# Substitutions in a minibinder against a DUF6471 domain-containing protein

The target is a DUF6471 domain-containing protein from Gammaproteobacteria.

Target sequence: MKPEQSAQNKRNLAQYRMAISRFIRSAMILKNKRYEDLAAELELRGIVLTSENLRSKVSKGAFAADLLLVIVDILDMNDEALLQIQKLQREQSD

Starting binder sequence: SLAEAGITEENQRIVRRLLRKYRRPIRKFIRAKRHQVPKEVFLEELASELINLAVDSDDPDIRLLMIHLSPRQWMAVAKVAFRRYLAEQ

Structure prediction before any mutation:
Amino acid sequence: MKPEQSAQNKRNLAQYRMAISRFIRSAMILKNKRYEDLAAELELRGIVLTSENLRSKVSKGAFAADLLLVIVDILDMNDEALLQIQKLQREQSD
Amino acid sequence: SLAEAGITEENQRIVRRLLRKYRRPIRKFIRAKRHQVPKEVFLEELASELINLAVDSDDPDIRLLMIHLSPRQWMAVAKVAFRRYLAEQ
């Protein structure tokens, strides 16, 4: 892989991570959830993360796909998530 | 300035309230991180930390800043926060 393509891949993927981060944070506002609430909901599903670890992951938008799907489900945003993330990613590129 | 970034007067007031309310954790974050990365990366990380403080806030006006401010506007907020830190040193 050429170095300039590797750098472009990193920039493009970072834009998606930023869109995911903004989406989750916006959904938290809409659903009146804080990080401690998300951590508690994850624990009810057998997934143990501290609110501090969750805050870091959301800030970076760097989830494994499975964790992202669980968070989207907790926030009851399954029908909206993909389109809203894509919209946010396109707004960053404009 | 916040105005030059297109932030409304109402949201400028709320931003100033955010920076005042979370002054201590903001200063702690800046002290811990400012020398660990290049300045541009640091400002991006500071902007992200300010957003996290807003999202987790018990002040509903501060929480709504997440929706009302664009990423570019949050970068302007980060620059203001950093300038205030430096002025207080």

All structures and binding outcomes here are computed predictions, not measurements.

1. In the starting binder, the first parent, Ile51 rests against target Arg25, while Asp56 touches target Tyr35 and hydrogen-bonds to its backbone. What does I51D+D56W do? It is expected to hurt greatly, and no reliable complex emerges. Lost nonpolar contact at 51 or excess bulk at 56 could be responsible.

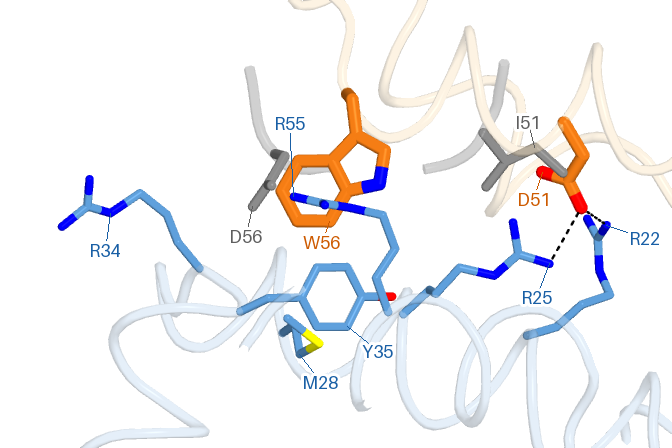
I51D+D56W near target Arg25 and Tyr35, with old side chains gray, new ones orange and target residues blue. In every panel, a dashed line is a polar contact in that particular model; a bond that most other predictions lack is treated as absent in the text.

2. Binder Asn52 hydrogen-bonds to target Arg25 and Tyr35 and lies against Tyr35 and Arg55. How does N52W fare? This mutant is computed to be highly unfavorable, with no dependable placement. Tryptophan is probably too large for this polar site and unable to reproduce the hydrogen bonds.

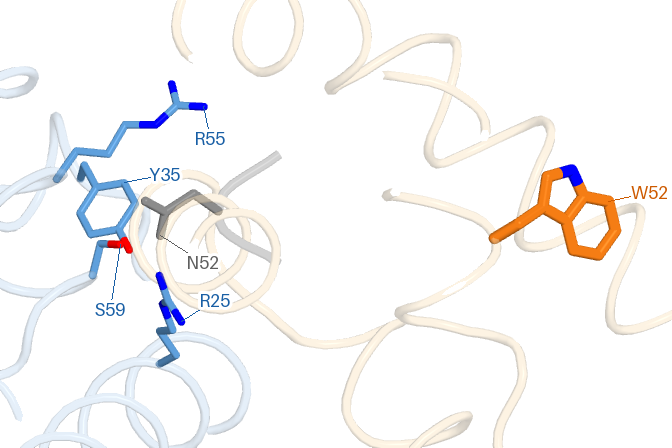
N52W laid onto the parent's pose, with target Arg25, Tyr35, Arg55 and Ser59.

3. Binder Arg63 hydrogen-bonds to the target backbone at Met28 and Lys33 and touches Ile29 and Arg34; binder Ile67 also meets Ile29. What follows when N52L+R63F+I67M replaces both, along with the hydrogen-bonding Asn52? The combination is expected to hurt badly. Its pose is uncertain, perhaps because neither leucine nor phenylalanine offers side-chain hydrogen bonds.

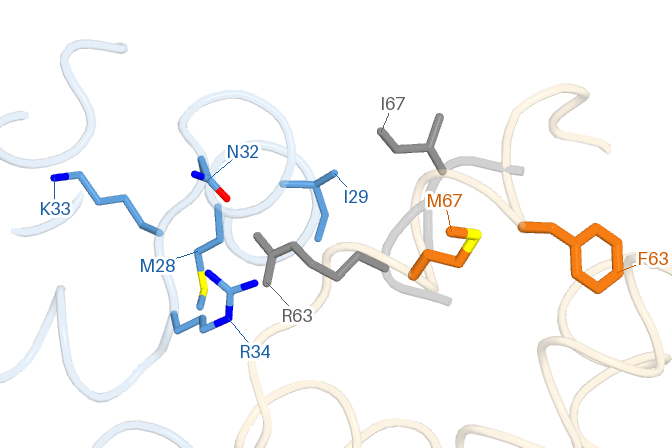
R63F+I67M overlaid on the parent's pose, near target Met28, Ile29, Lys33 and Arg34.

4. Val55, on the binder's second helix, nestles against target Arg25, Met28 and Ile29. What is the effect of V55D? It is computed to be very unfavorable, leaving no convincing complex. Even with an arginine nearby, burying a carboxylate against methionine and isoleucine is likely costly.

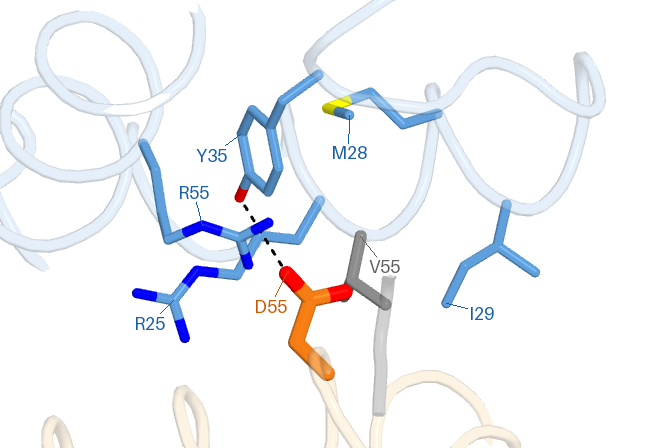
V55D beside target Arg25, Met28 and Ile29.

5. How does I51E+D56Y, which replaces the binder's Ile51 on target Arg25 and its Asp56 on target Tyr35, compare with the parent? It is expected to hurt severely, and the binder cannot be placed reliably. Again an acid at 51 accompanies an aromatic at 56, so their effects cannot be separated.

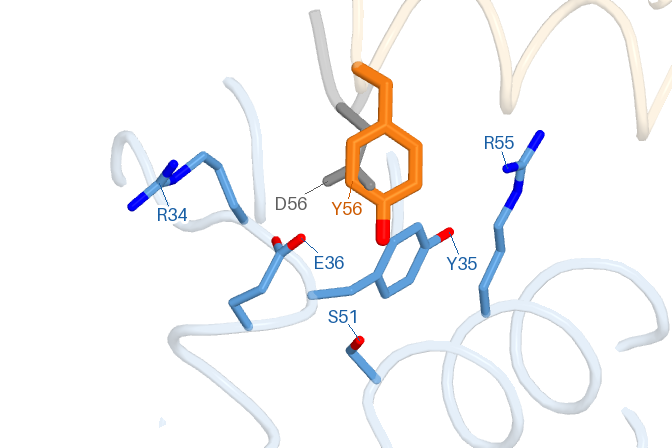
D56Y with target Arg34, Tyr35, Glu36 and Arg55.

6. Binder Pro71 leans on target Arg22, Val55 on the target patch around Ile29, and Asp56 on target Tyr35. What comes of V55Y+D56E+P71K? The set is computed to be strongly unfavorable and has no settled pose. Tyrosine may overfill the valine's space, and lysine may repel Arg22.

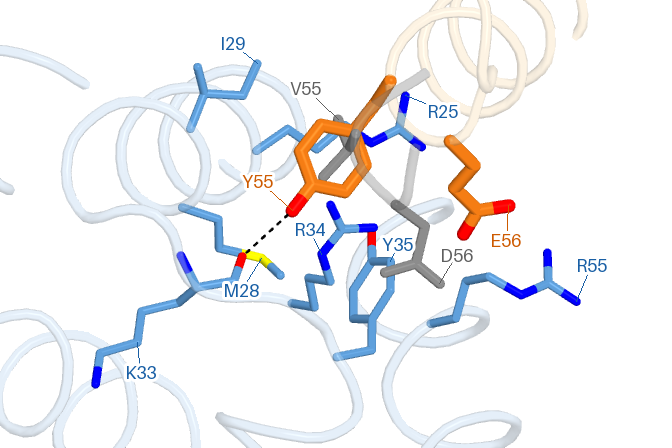
V55Y+D56E among target Arg25, Met28, Ile29 and Tyr35.

7. On the binder's third helix, Met66 spans target Arg22, Arg25 and Ile29, and its neighbors Arg63 and Ile67 share Ile29. What about R63Q+M66E+I67M? These substitutions are expected to hurt greatly, with no trustworthy arrangement of the chains. Plausibly, glutamate spoils methionine's nonpolar packing, or glutamine falls short of the target backbone that arginine reaches.

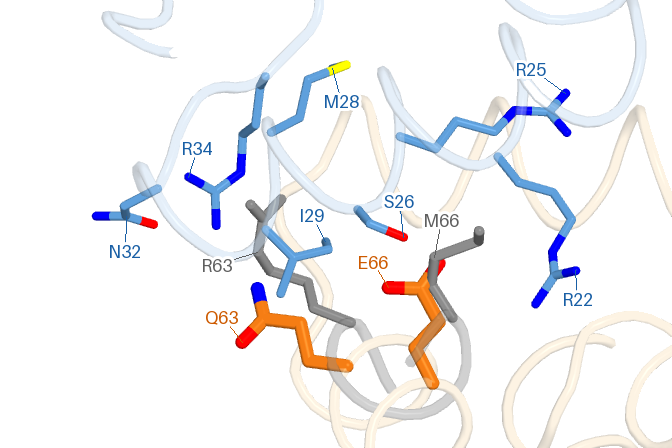
R63Q+M66E laid onto the parent's pose, with target Arg22, Arg25, Ile29 and Arg34.

8. Binder Ile67 touches target Ile29, whereas His68 makes no lasting target contact. Does I67L+H68N help or hurt? It is expected to help, and this mutant becomes the parent. Leu67 meets target Ser26 as well as Ile29, while Asn68 has no steady partner. Altered packing may contribute, but neither substitution is tested alone.

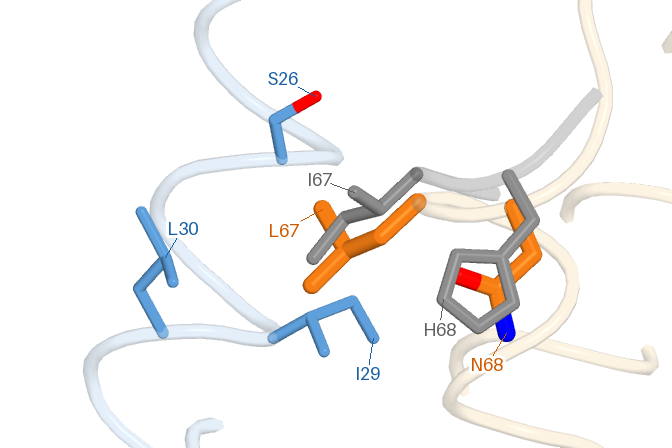
I67L+H68N with target Ser26, Ile29 and Leu30.

9. Binder Asp58, in a loop, grazes target Arg34; binder Arg63 lies along Ile29 and Arg34 and hydrogen-bonds to the target's Lys33 backbone. Where does D58N+R63F lead? The pair is computed to be highly unfavorable, and its placement is unclear. Phenylalanine removes a positive charge near Arg34, but losing the backbone bond may matter more.

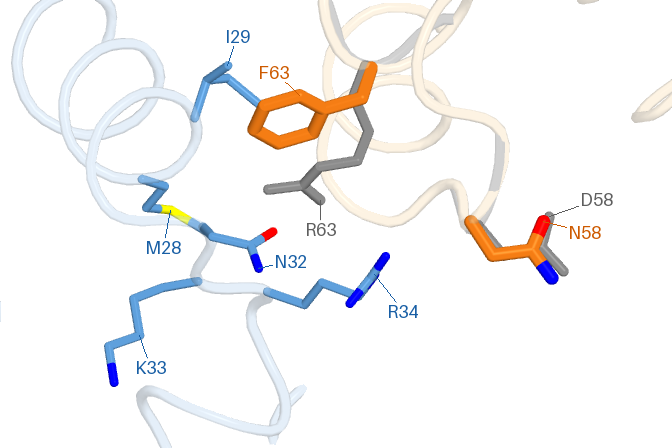
D58N+R63F superimposed on the parent's pose, near target Ile29, Lys33 and Arg34.

10. The backbone of binder loop residue Ser57 hydrogen-bonds to target Arg34, and Asn52 now bonds to target Arg25, Tyr35 and Ser59. How does N52W+S57Q do? It is expected to hurt badly, yielding no credible complex. Given its earlier result alone, tryptophan is probably explanation enough.

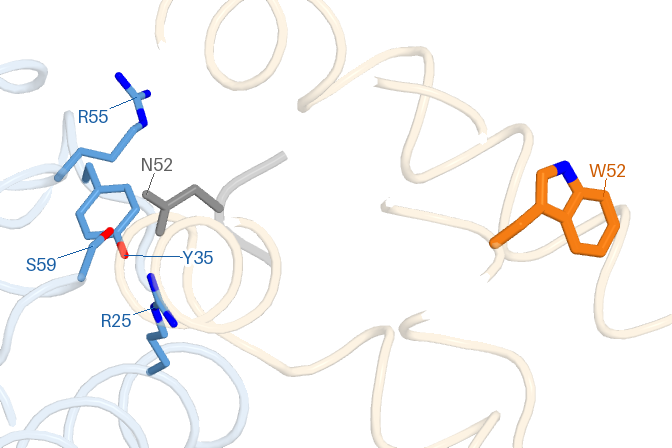
N52W set on the parent's pose, among target Arg25, Tyr35, Arg55 and Ser59.

11. In the binder's fourth helix, Pro71 contacts target Arg22, and Arg72 has no regular target partner. What results from P71G+R72A? The mutant is computed to be unfavorable. Gly71 only brushes Arg22 and Ala72 stays unengaged, although the backbone of binder Leu69 gains a hydrogen bond to Arg22. Proline's packing or rigidity may be missed.

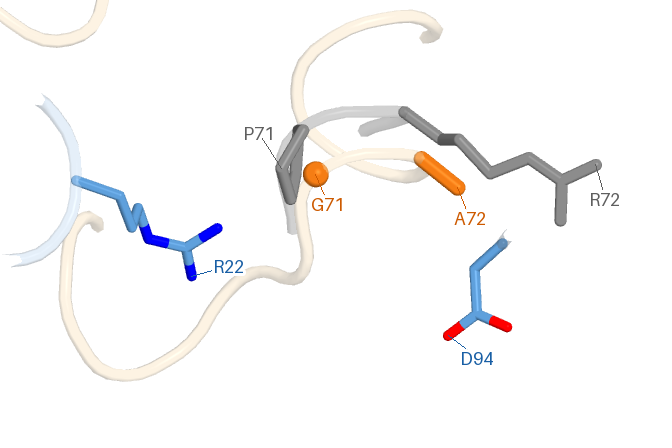
P71G+R72A with target Arg22 and Asp94.

12. Binder Ser48 hydrogen-bonds to target Arg25 through both backbone and side chain, and Ile51 presses on the same arginine. What does S48Y+I51R change? It is expected to hurt severely, and the pose becomes doubtful. Tyrosine could crowd the site, while the added positive charge could repel Arg25.

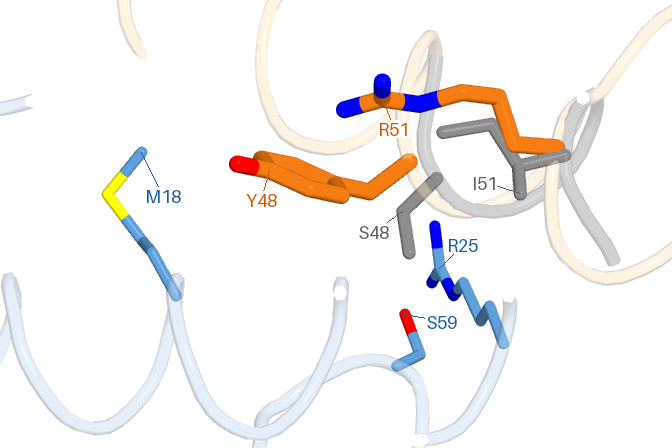
S48Y+I51R near target Met18, Arg25 and Ser59.

13. What happens when R63M alone replaces the binder arginine that touches target Ile29 and Arg34 and bonds to the Lys33 backbone? The substitution is computed to be very unfavorable, with no reliable docking. Methionine is long and flexible but cannot donate that hydrogen bond, which suggests that arginine's polar tip matters.

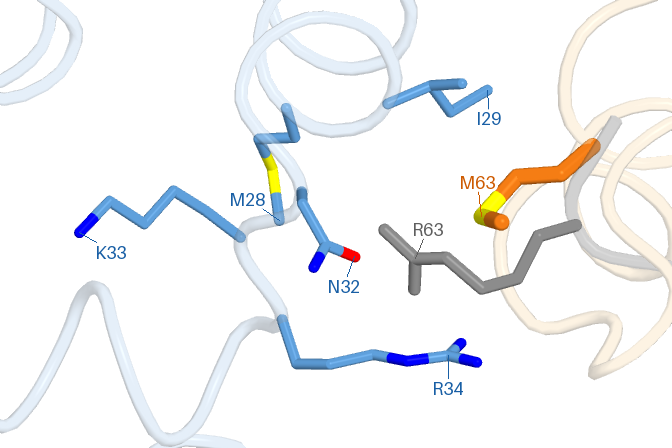
R63M beside target Ile29, Lys33 and Arg34.

14. Binder Asn52 sits against target Tyr35 and Arg55, hydrogen-bonding to Arg25, Tyr35 and Ser59. What is the effect of N52D? It is computed to be strongly favorable and joins the parent. Asp52 forms a salt bridge with Arg25 and keeps the Tyr35 bond and the packing, though not the Ser59 bond. The backbone of binder Leu69 also gains a hydrogen bond to target Arg22. Aspartate likely suits the site by adding negative charge between arginines with almost no change in shape.

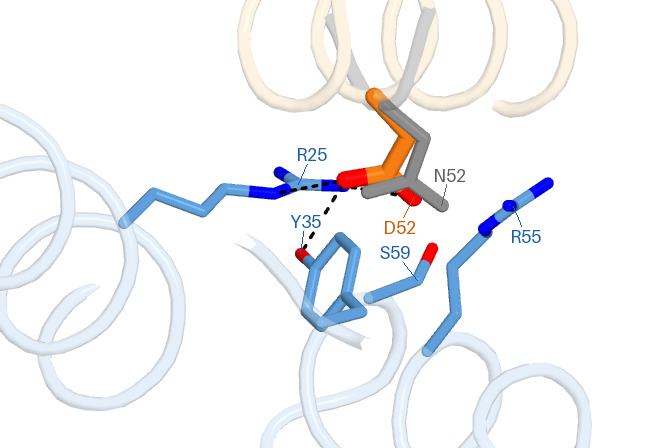
N52D among target Arg25, Tyr35, Arg55 and Ser59.

15. Binder Asp56 now adds a salt bridge with target Arg55 to its Tyr35 contacts, Val55 touches target Arg25, Met28 and Ile29, and Trp74 has no steady target contact. How does V55A+D56E+W74F fare? It is expected to hurt greatly, and no clear complex results. Alanine may leave a gap, or replacing tryptophan may disturb the binder's own fold.

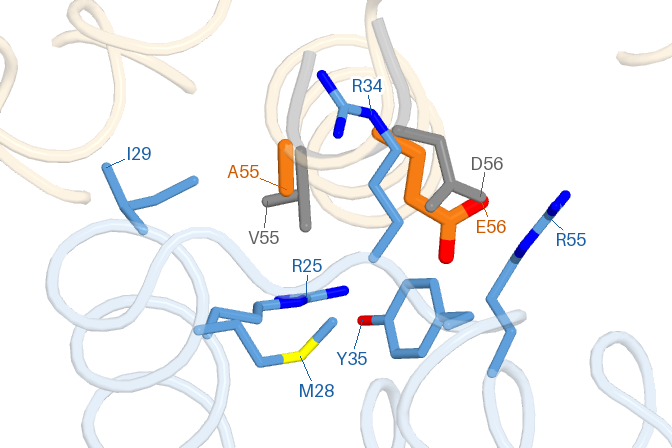
V55A+D56E laid onto the parent's pose, with target Arg25, Ile29, Tyr35 and Arg55.

16. Binder Val37 occupies a loop without lasting target contact, Asp56 engages target Tyr35 and Arg55, and Leu67 meets target Ser26 and Ile29. What comes of V37G+D56E+L67I? This mutant is expected to help and becomes the parent. The restored Ile67 touches target Ile29 and Leu30. Glu56 still rests on Tyr35 but lacks the backbone bond and salt bridge, and binder Val55 loses target Met28. These contacts do not readily explain the gain, and no single substitution can be credited.

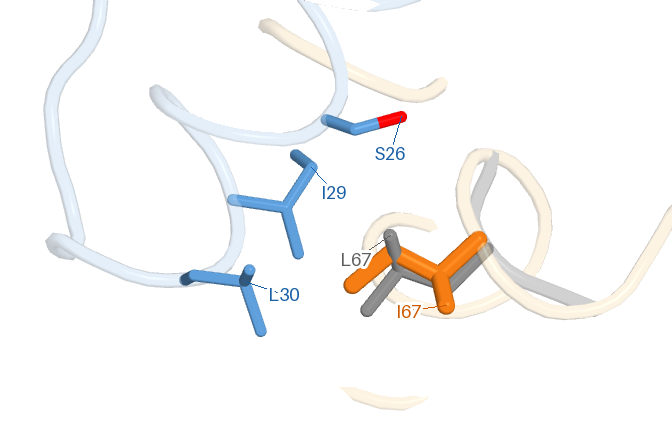
L67I with target Ser26, Ile29 and Leu30.

17. With binder Val55 against target Arg25 and Ile29, and Ile67 against target Ile29 and Leu30, what does V55I+I67M do? The pair is computed to be highly unfavorable. Ile55 keeps the same partners, while Met67 trades Leu30 for target Ser26. Such modest shifts hardly explain so large a loss, though position 55 may have little room to spare.

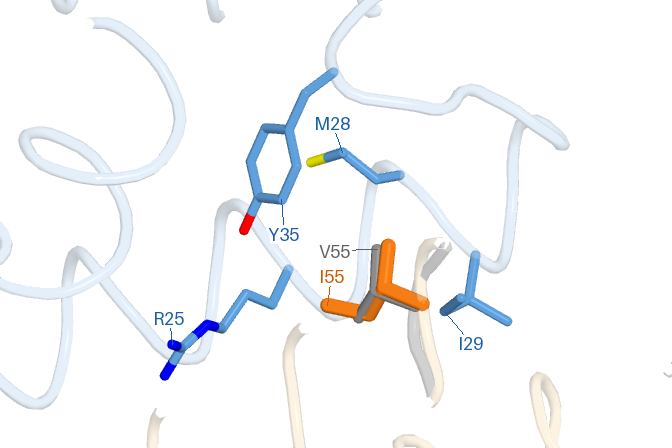
V55I beside target Arg25, Met28, Ile29 and Tyr35.

18. Binder Met66 covers target Arg22, Arg25 and Ile29, and Leu69, in the following loop, bonds to Arg22 through its backbone. How does M66Q+L69D compare? It is expected to hurt badly, leaving the binder's position unresolved. Making both side chains polar may weaken packing at the interface or within the binder.

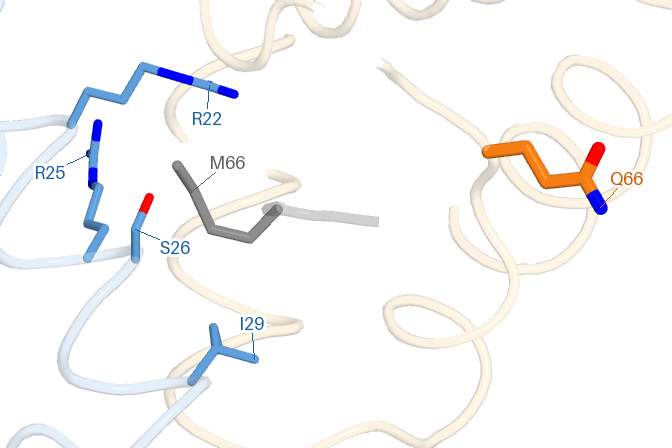
M66Q overlaid on the parent's pose, with target Arg22, Arg25, Ser26 and Ile29.

19. Binder Glu49 forms a salt bridge with target Arg55, and Pro71 lies against target Arg22. What follows from E49L+P71D? The mutant is computed to be very unfavorable. Leu49 makes no steady target contact, while Asp71 gains a salt bridge with Arg22. That bridge apparently cannot repay the loss of the glutamate, the proline or both.

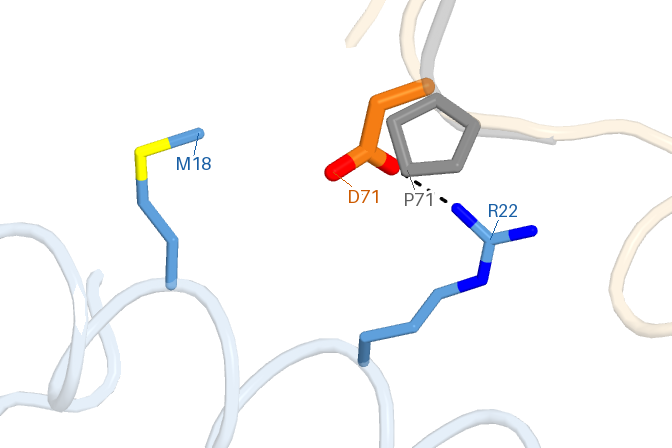
P71D near target Met18 and Arg22.

The best design overall is mutant 16, which carries V37G+N52D+D56E+H68N and is computed to be far more favorable than the start.

Final binder sequence: SLAEAGITEENQRIVRRLLRKYRRPIRKFIRAKRHQGPKEVFLEELASELIDLAVESDDPDIRLLMINLSPRQWMAVAKVAFRRYLAEQ

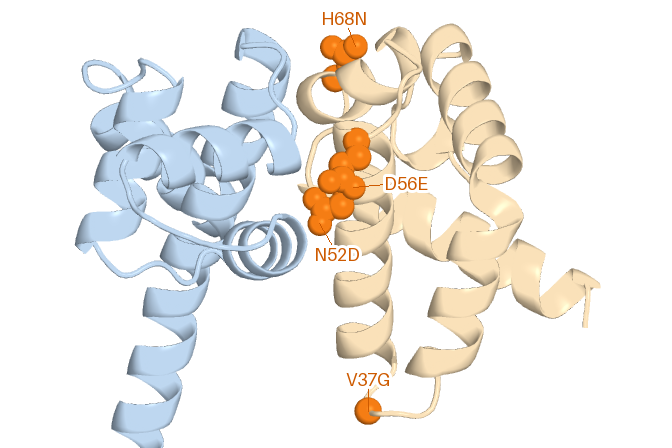
The final complex, with the target pale blue, the binder pale orange and side chains that differ from the start as orange spheres.

The predictions favor a binder that meets the target's arginines with well-placed acids and covers target Ile29 with nonpolar side chains. The clearest preference is for aspartate at binder position 52, among target Arg25, Tyr35 and Arg55. On the same helix, the favored design keeps a small hydrogen-bonding Ser48, an acidic Glu49 facing target Arg55, aliphatic Ile51 and Val55 against target Arg25, and an acid at 56 beside target Tyr35.

Further along the binder, Arg63 appears to need its hydrogen-bonding tip despite the nearby target Arg34. Binder Met66 and Ile67 supply nonpolar contact with Ile29, and leucine also serves at 67. Pro71 rests on target Arg22, while the binder backbone at 57 and 69 bonds to target Arg34 and Arg22, respectively.

Single substitutions argue against tryptophan at 52, aspartate at 55 and methionine at 63. With less certainty, because the changes come in combinations, the predictions also disfavor resizing Val55, aromatics at 48, 56 or 63, charge at 51, polar residues at 66, methionine at 67, and replacing Glu49 or Pro71. A nearby target arginine is not reason enough to add an acid: the clear predicted gain comes where the new charge preserves a shape that already fits.